The surface this binder covers on Peptidase E is made mostly of loops, with contributions from helices and strands. It offers aromatic and aliphatic side chains in one region and a run of acidic residues in another.

The target sequence is: MRLYLASYRTGDSYAELIRMAGPGARVGVISNAVDFVPQADRQAYARNVFDPIADFRARGLDAYDLDLRAYFRRPEALLAELERTRLVWAVGGNAFLLRRAMRQSGFDAIAPGLVWADRLVYGGWSAGACVAAPSLRGLEHMDDPAVLADGYDPEPVWEGLGLIDAAIVPHWRSDHDEAEAAEQTAAWMAANGVPHRTLRDGDVLIQNGETLELHAGRP

We start from this helical minibinder of 66 residues: MMDKKLKKFLLKLKFKEKFGEEIPEEKLREVFEEEDKVVTNEDLKEFDIQDDDNSELLEKIRKKIK

Computed backbone of the complex, before any changes:
């Protein structure tokens, strides 16, 4: 099983992500965590500030937009797309919205089996890393579970993908506006006996073999 | 959790749409990057990107940067 679970964007271990994906790998970039942001504003941001698809392409990967909304109620089409994909990359945003996109598209029924069989690499950052956990409980301190977008079911999905045995608390003690909420989240999880891993921005949890290992970011 | 640079970009965009003015970059850095912030982190979490008129928050920012 191959996992790349980051706090902020690709973190400080990007060379390892490129090696895990392999040269020219097809990368499905999942941006559904920001579907609550108007599309014109997202496009303006991508043109003027940062585009994760362009960033992967600059590094020799075959990145494309994998919009899970195109697969709502069409899980067989998503399976066919994932079979042509080496790496999925789930971006940050609202973790609860992303998780509902994964339910409505069938991603949560399909992708874990492909990842377990080592036929698909799972990567993501912030929300995209958090959904790999057994549960999203506690993340309501950082994201609003009630955030909605067109075509989404209103009920949050509390079960995670279950790719790892612990919750992830990203942006912990980092230069990020969510750093205070991350402290509260980690404290809540400790008080409630929830296994969890805190990540500073730059940190990545990597599995490429038998164990999930912390690759600490630069100081 | 949303990219802080995306939040910054959206805040600038909404401010310009409402007031016809740019937020000075030094004041925007204060909101996100310095300890003496014009707007608290709690205010930013309440920023509703789906609502095109965040009048209360945007007015608070405008008053603080004058």

Nobody has measured binding here; every structure and outcome is a computational prediction. Each mutation is made in the binder, on top of the best design so far, which we call the current lead.

## Design 1: position 9

Q: How does F9→V affect the binder's affinity for the target?

A: Predicted affinity falls sharply. F9, in the binder's first helix, rests against target A44, Y45 and V49. With valine, the model finds no reliable placement for the binder, so we have no new contacts to inspect. A short, branched side chain probably cannot cover the patch as the ring does.

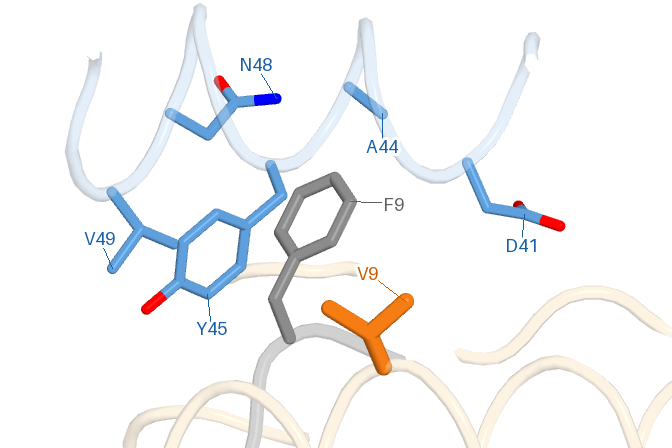
F9→V beside target A44, Y45 and V49, with the old side chain gray, the new one orange and target residues blue. Here and below, any dashes link polar atoms that lie close in one sampled model; the text counts only contacts that most of the models share.

## Design 2: position 6

Q: What would you expect from L6→G?

A: Expect weaker binding. Binder L6, a turn before F9, also lies against target Y45, and the glycine variant cannot be placed with confidence. Glycine removes the side chain and tends to destabilize helices; either effect could be responsible.

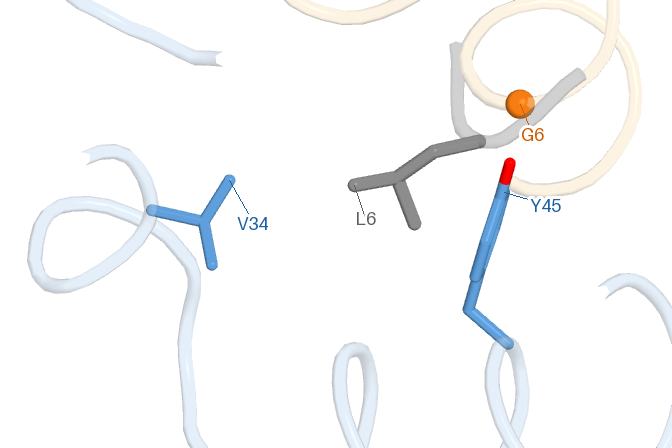
L6→G with target V34 and Y45.

## Design 3: position 2

Q: In the model, does M2→R tighten or loosen the complex?

A: It loosens the modelled complex greatly. M2, in the binder's opening loop, sits against target F36. Arginine leaves the binding arrangement uncertain, plausibly because a charged group suits this hydrophobic spot poorly.

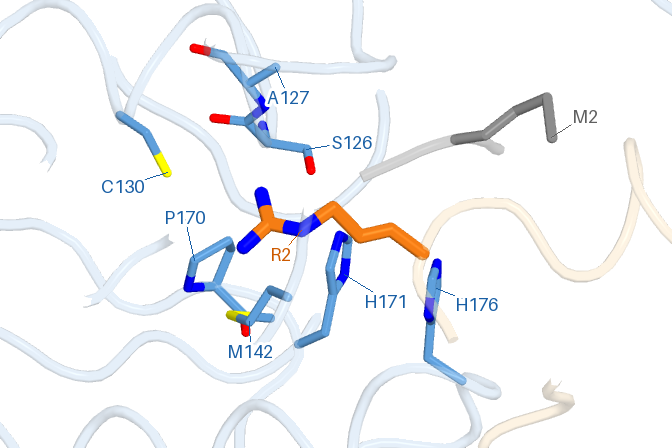
M2→R laid onto the earlier design's pose, with target S126, M142, H171 and H176 among the residues shown.

## Design 4: position 6

Q: We need a binder at least as good as the current lead. Does L6→Q clear that bar?

A: No, it is predicted to fall short. Glutamine still meets target Y45, but a polar amide may be a poorer partner for that ring. Despite some new packing elsewhere, binder M1 and K4 lose hydrogen bonds to target S126 and D175, respectively.

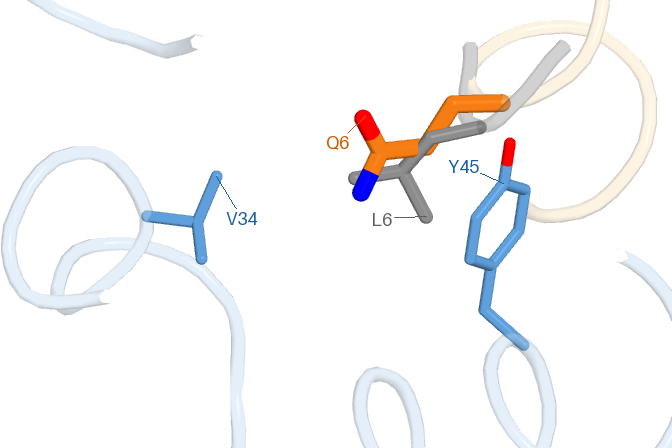
L6→Q beside target V34 and Y45.

## Design 5: position 3

Q: Does D3→Q strengthen or weaken the complex?

A: It weakens the predicted complex severely. Binder D3 hydrogen-bonds to target Y8 and Y45, lies against Y8 and W125, and forms a salt bridge with R9. Glutamine yields no dependable pose. Being longer and neutral, it likely disturbs both the geometry and the charge pairing of this network.

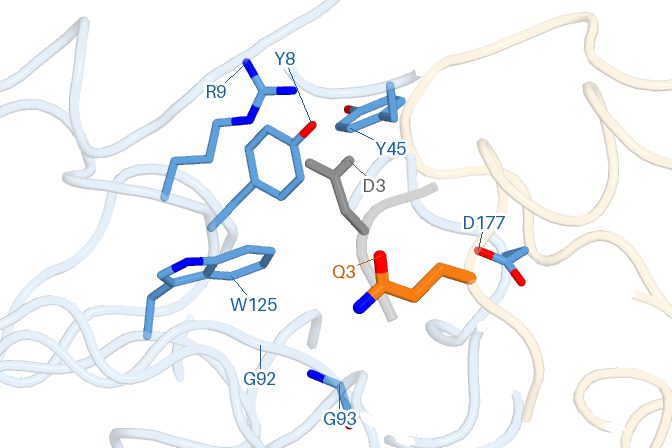
D3→Q laid onto the earlier design's pose, near target Y8, R9, Y45 and W125.

## Design 6: position 5

Q: What's the binding verdict on K5→I?

A: Favorable: stronger predicted binding, and this becomes the current lead. The lysine, in the first helix, only grazes target Y8, R9 and Y45; isoleucine brushes those and V49. Binder M1 gains contact with target A127, while binder K7 loses its salt bridge to target E178. Removing a positive charge near target R9 may help, though such light contacts cannot settle the cause.

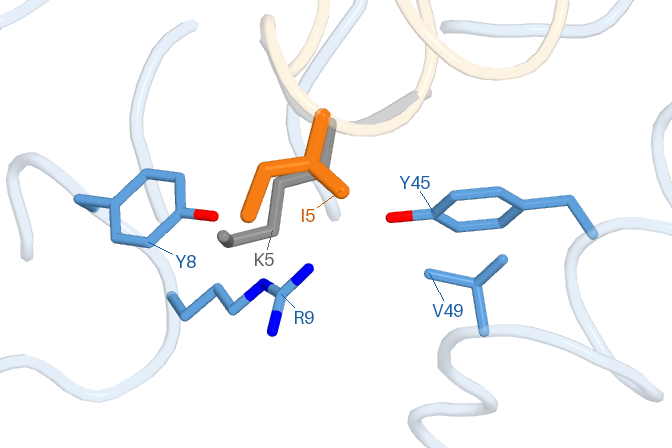
K5→I with target Y8, R9, Y45 and V49.

## Design 7: position 4

Q: With K5→I in place, what does K4→R do to affinity?

A: Computed affinity decreases. Binder K4 forms both a salt bridge with target D175 and a hydrogen bond to its backbone. Arginine keeps the bridge and reaches target D177, but drops the hydrogen bond. Binder D3 also loses its bridge to target R9, and binder M1 loses hold of target S126. Keeping the charge is apparently not enough.

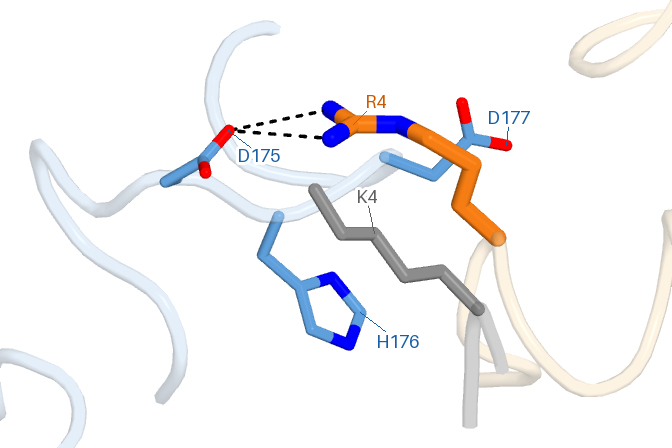
K4→R beside target D175, H176 and D177.

## Design 8: position 6

Q: What should we expect if we apply L6→F?

A: Weaker binding is expected. Phenylalanine keeps contact with target Y45 and adds V37, yet binder D3 loses its hydrogen bond to Y45, and binder M1 its contacts with target S126. The larger ring may shift its neighbors. Smaller, more polar and bulkier replacements all trail leucine, which suggests that both size and hydrophobicity matter.

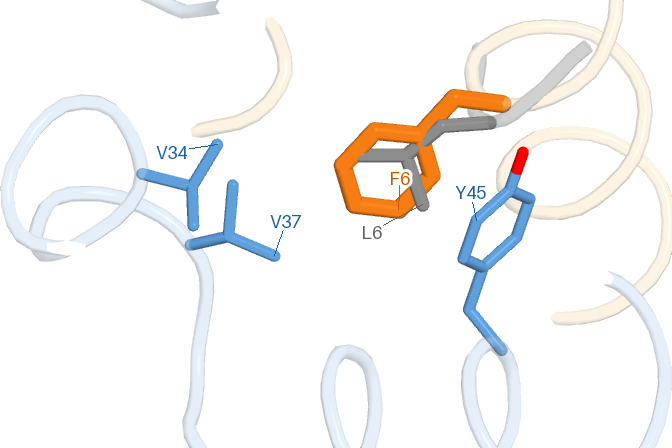
L6→F with target V34, V37 and Y45.

## Design 9: position 35

Q: Does E35→F make the modelled complex tighter or looser?

A: The modelled complex tightens, so E35→F joins K5→I in the current lead. Neither side chain at this second-helix position holds a contact with the target. Elsewhere, binder N41 gains a hydrogen bond to target D175 and contact with H176, while target Y45 trades its hydrogen bond with binder D3 for one with binder L6. The benefit looks indirect, perhaps arising from how the binder's helices settle together.

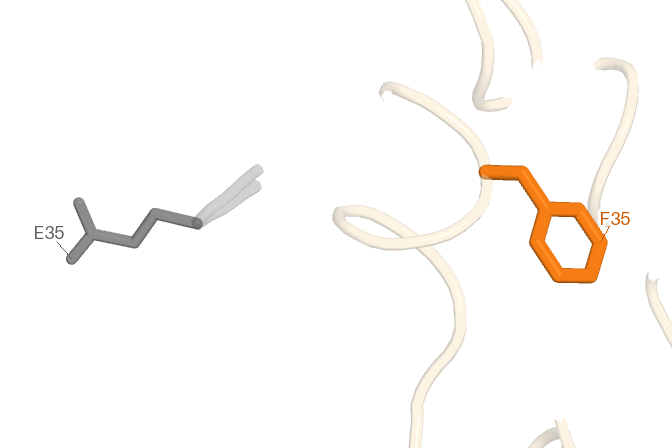
E35→F with the old binder laid onto the new pose and no target residue close enough to draw.

## Design 10: position 45

Q: Is K45→H at least as good as the current lead?

A: No, the prediction puts it far behind. Binder K45, in the third helix, forms a salt bridge with target E180. Histidine, shorter and mostly neutral, loses that bridge and merely skims target D35, F36, P38 and D150. The recently gained hydrogen bond between binder L6 and target Y45 also goes. The charge pair may help hold this helix in position.

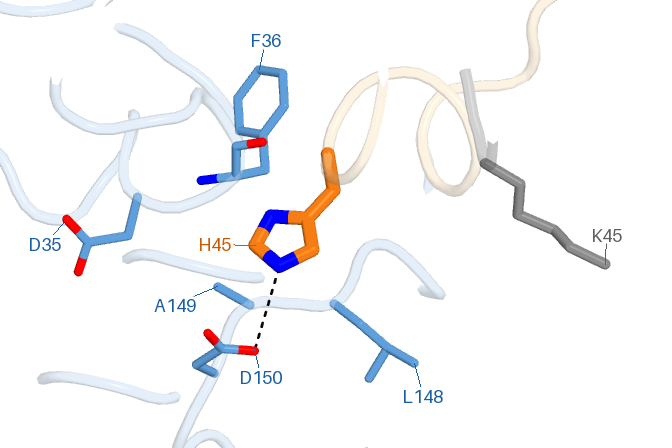
K45→H with the old binder laid onto the new pose, near target D35, F36 and D150.

## Design 11: position 2

Q: Is the complex stronger or weaker with M2→L?

A: Neither: predicted binding is about the same, and we keep methionine. Leucine preserves contact with target F36 and adds V34, though the backbone hydrogen bond to target H176 is gone. Together with the arginine result, this suggests that hydrophobic character matters more here than exact shape.

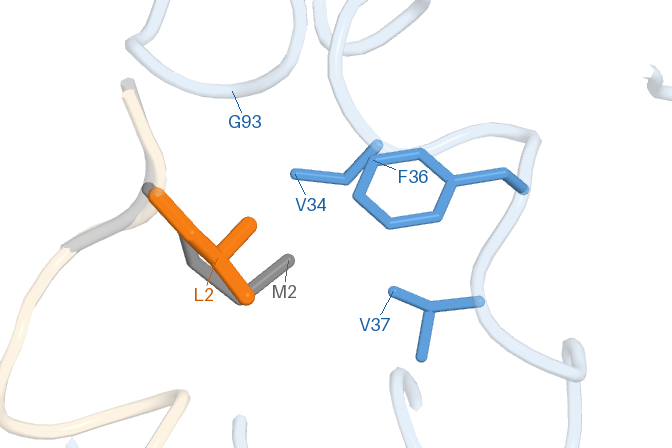
M2→L with target V34, F36, V37 and G93.

## Design 12: position 46

Q: What's the verdict on E46→K?

A: Indifferent: no real change in predicted binding, so the current lead stands. Although next to binder K45, this position makes no lasting target contact with either side chain, which probably explains why it tolerates a charge reversal.

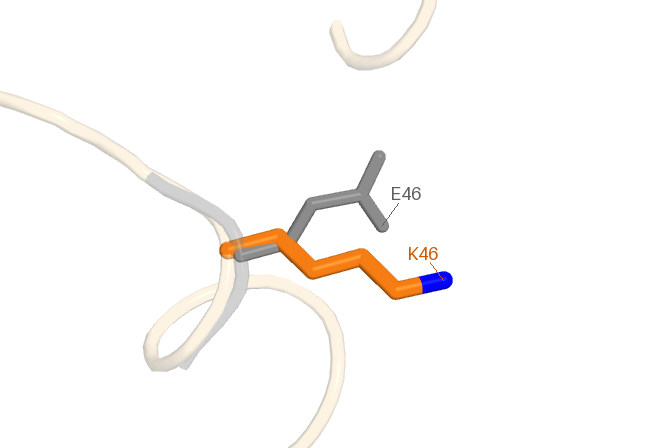
E46→K, with no target residue near enough to show.

## Design 13: position 44

Q: What effect does L44→H have on affinity?

A: Predicted affinity drops steeply. Binder L44, in the third helix, leans on target D177, and with histidine the model cannot settle on a pose. That contact alone hardly explains so large a loss; leucine may also support the binder's own fold.

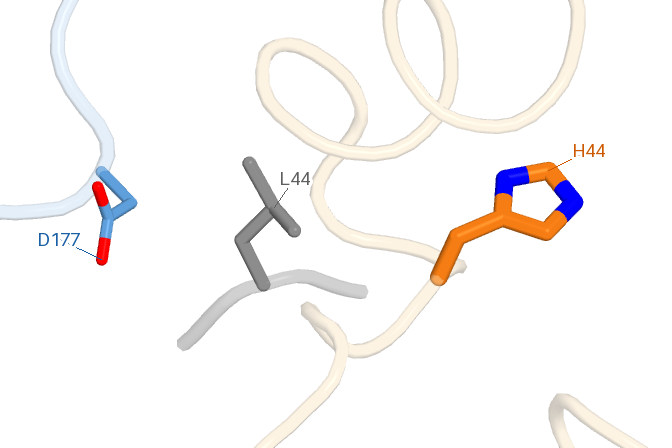
L44→H laid onto the earlier design's pose, beside target D177.

## Design 14: position 12

Q: What would you expect K12→F to do?

A: Expect stronger binding; we carry this mutation forward. Neither lysine nor phenylalanine steadily touches the target from this first-helix position. However, binder M1 gains contacts with target A127 and C130, and binder D3 recovers its hydrogen bond to target Y45. An adjustment within the binder is plausible, but the contacts do not reveal the mechanism.

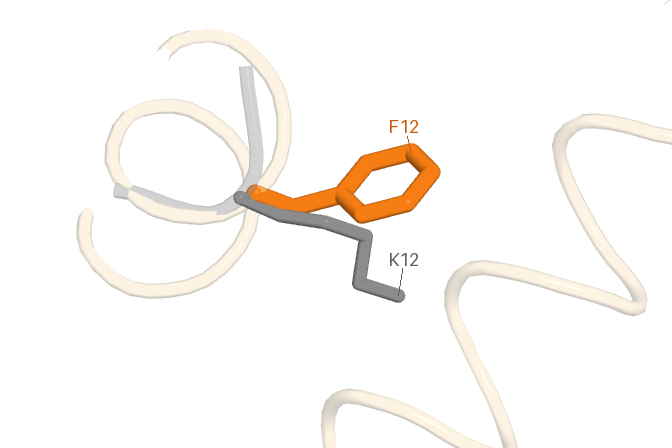
K12→F, with no target residue within drawing distance.

## Design 15: position 32

Q: In the model, does F32→Y tighten or loosen the complex?

A: It loosens the modelled complex, so phenylalanine stays. Binder F32, in the second helix, rests on target V49, whereas tyrosine makes no stable target contact. The added hydroxyl may be hard to accommodate in a nonpolar setting.

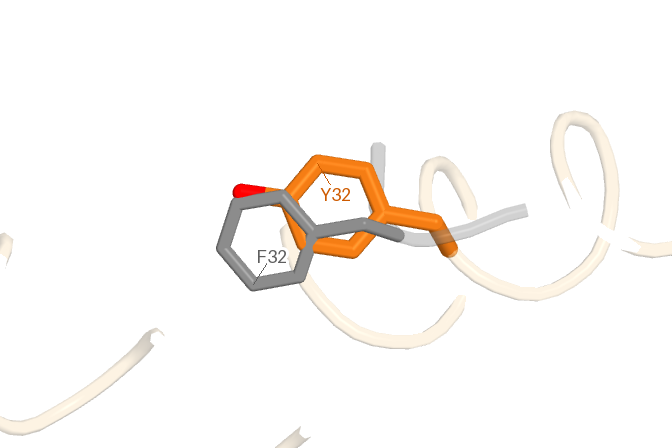
F32→Y with the old binder laid onto the new pose and no target residue close enough to draw.

## What this target wants

The best design overall is design 14, carrying K5→I + K12→F + E35→F, and it is predicted to bind far better than the starting design.

Its sequence is: MMDKILKKFLLFLKFKEKFGEEIPEEKLREVFEEFDKVVTNEDLKEFDIQDDDNSELLEKIRKKIK

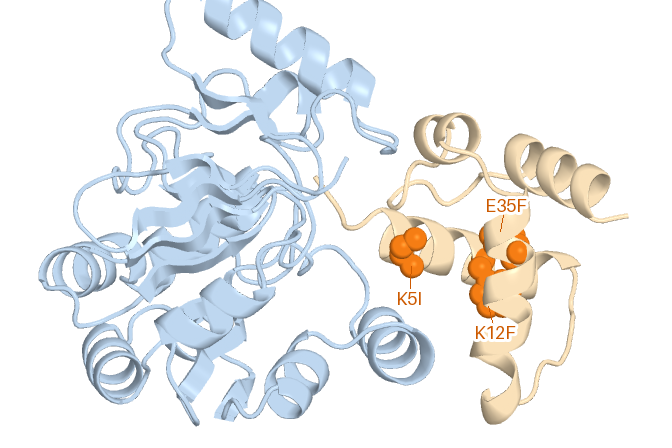
The final complex, with the target pale blue, the binder pale orange and the side chains of K5→I + K12→F + E35→F as orange spheres.

The predictions favor a binder anchored by its opening loop and first helix. Binder M1, never varied here, nestles among target S126, M142, P170 and H171. Position 2 suits methionine or leucine against target F36, and position 3 suits aspartate among target Y8, R9 and Y45. The target's patch around Y45 and V49 favors hydrophobic partners: isoleucine at 5, leucine at 6, and phenylalanine at 9 and 32.

Along the target's acidic stretch, the predictions favor lysine at binder positions 4 and 45, paired with target D175 and E180, and leucine at 44. Phenylalanines at 12 and 35 appear to help from outside the interface.

The predictions argue against arginine at 2, glutamine at 3, a small side chain at 9 and histidine at 44 or 45, and against moving away from leucine at 6. They also counsel care with conservative swaps at the interface, since even K4→R and F32→Y lower predicted affinity.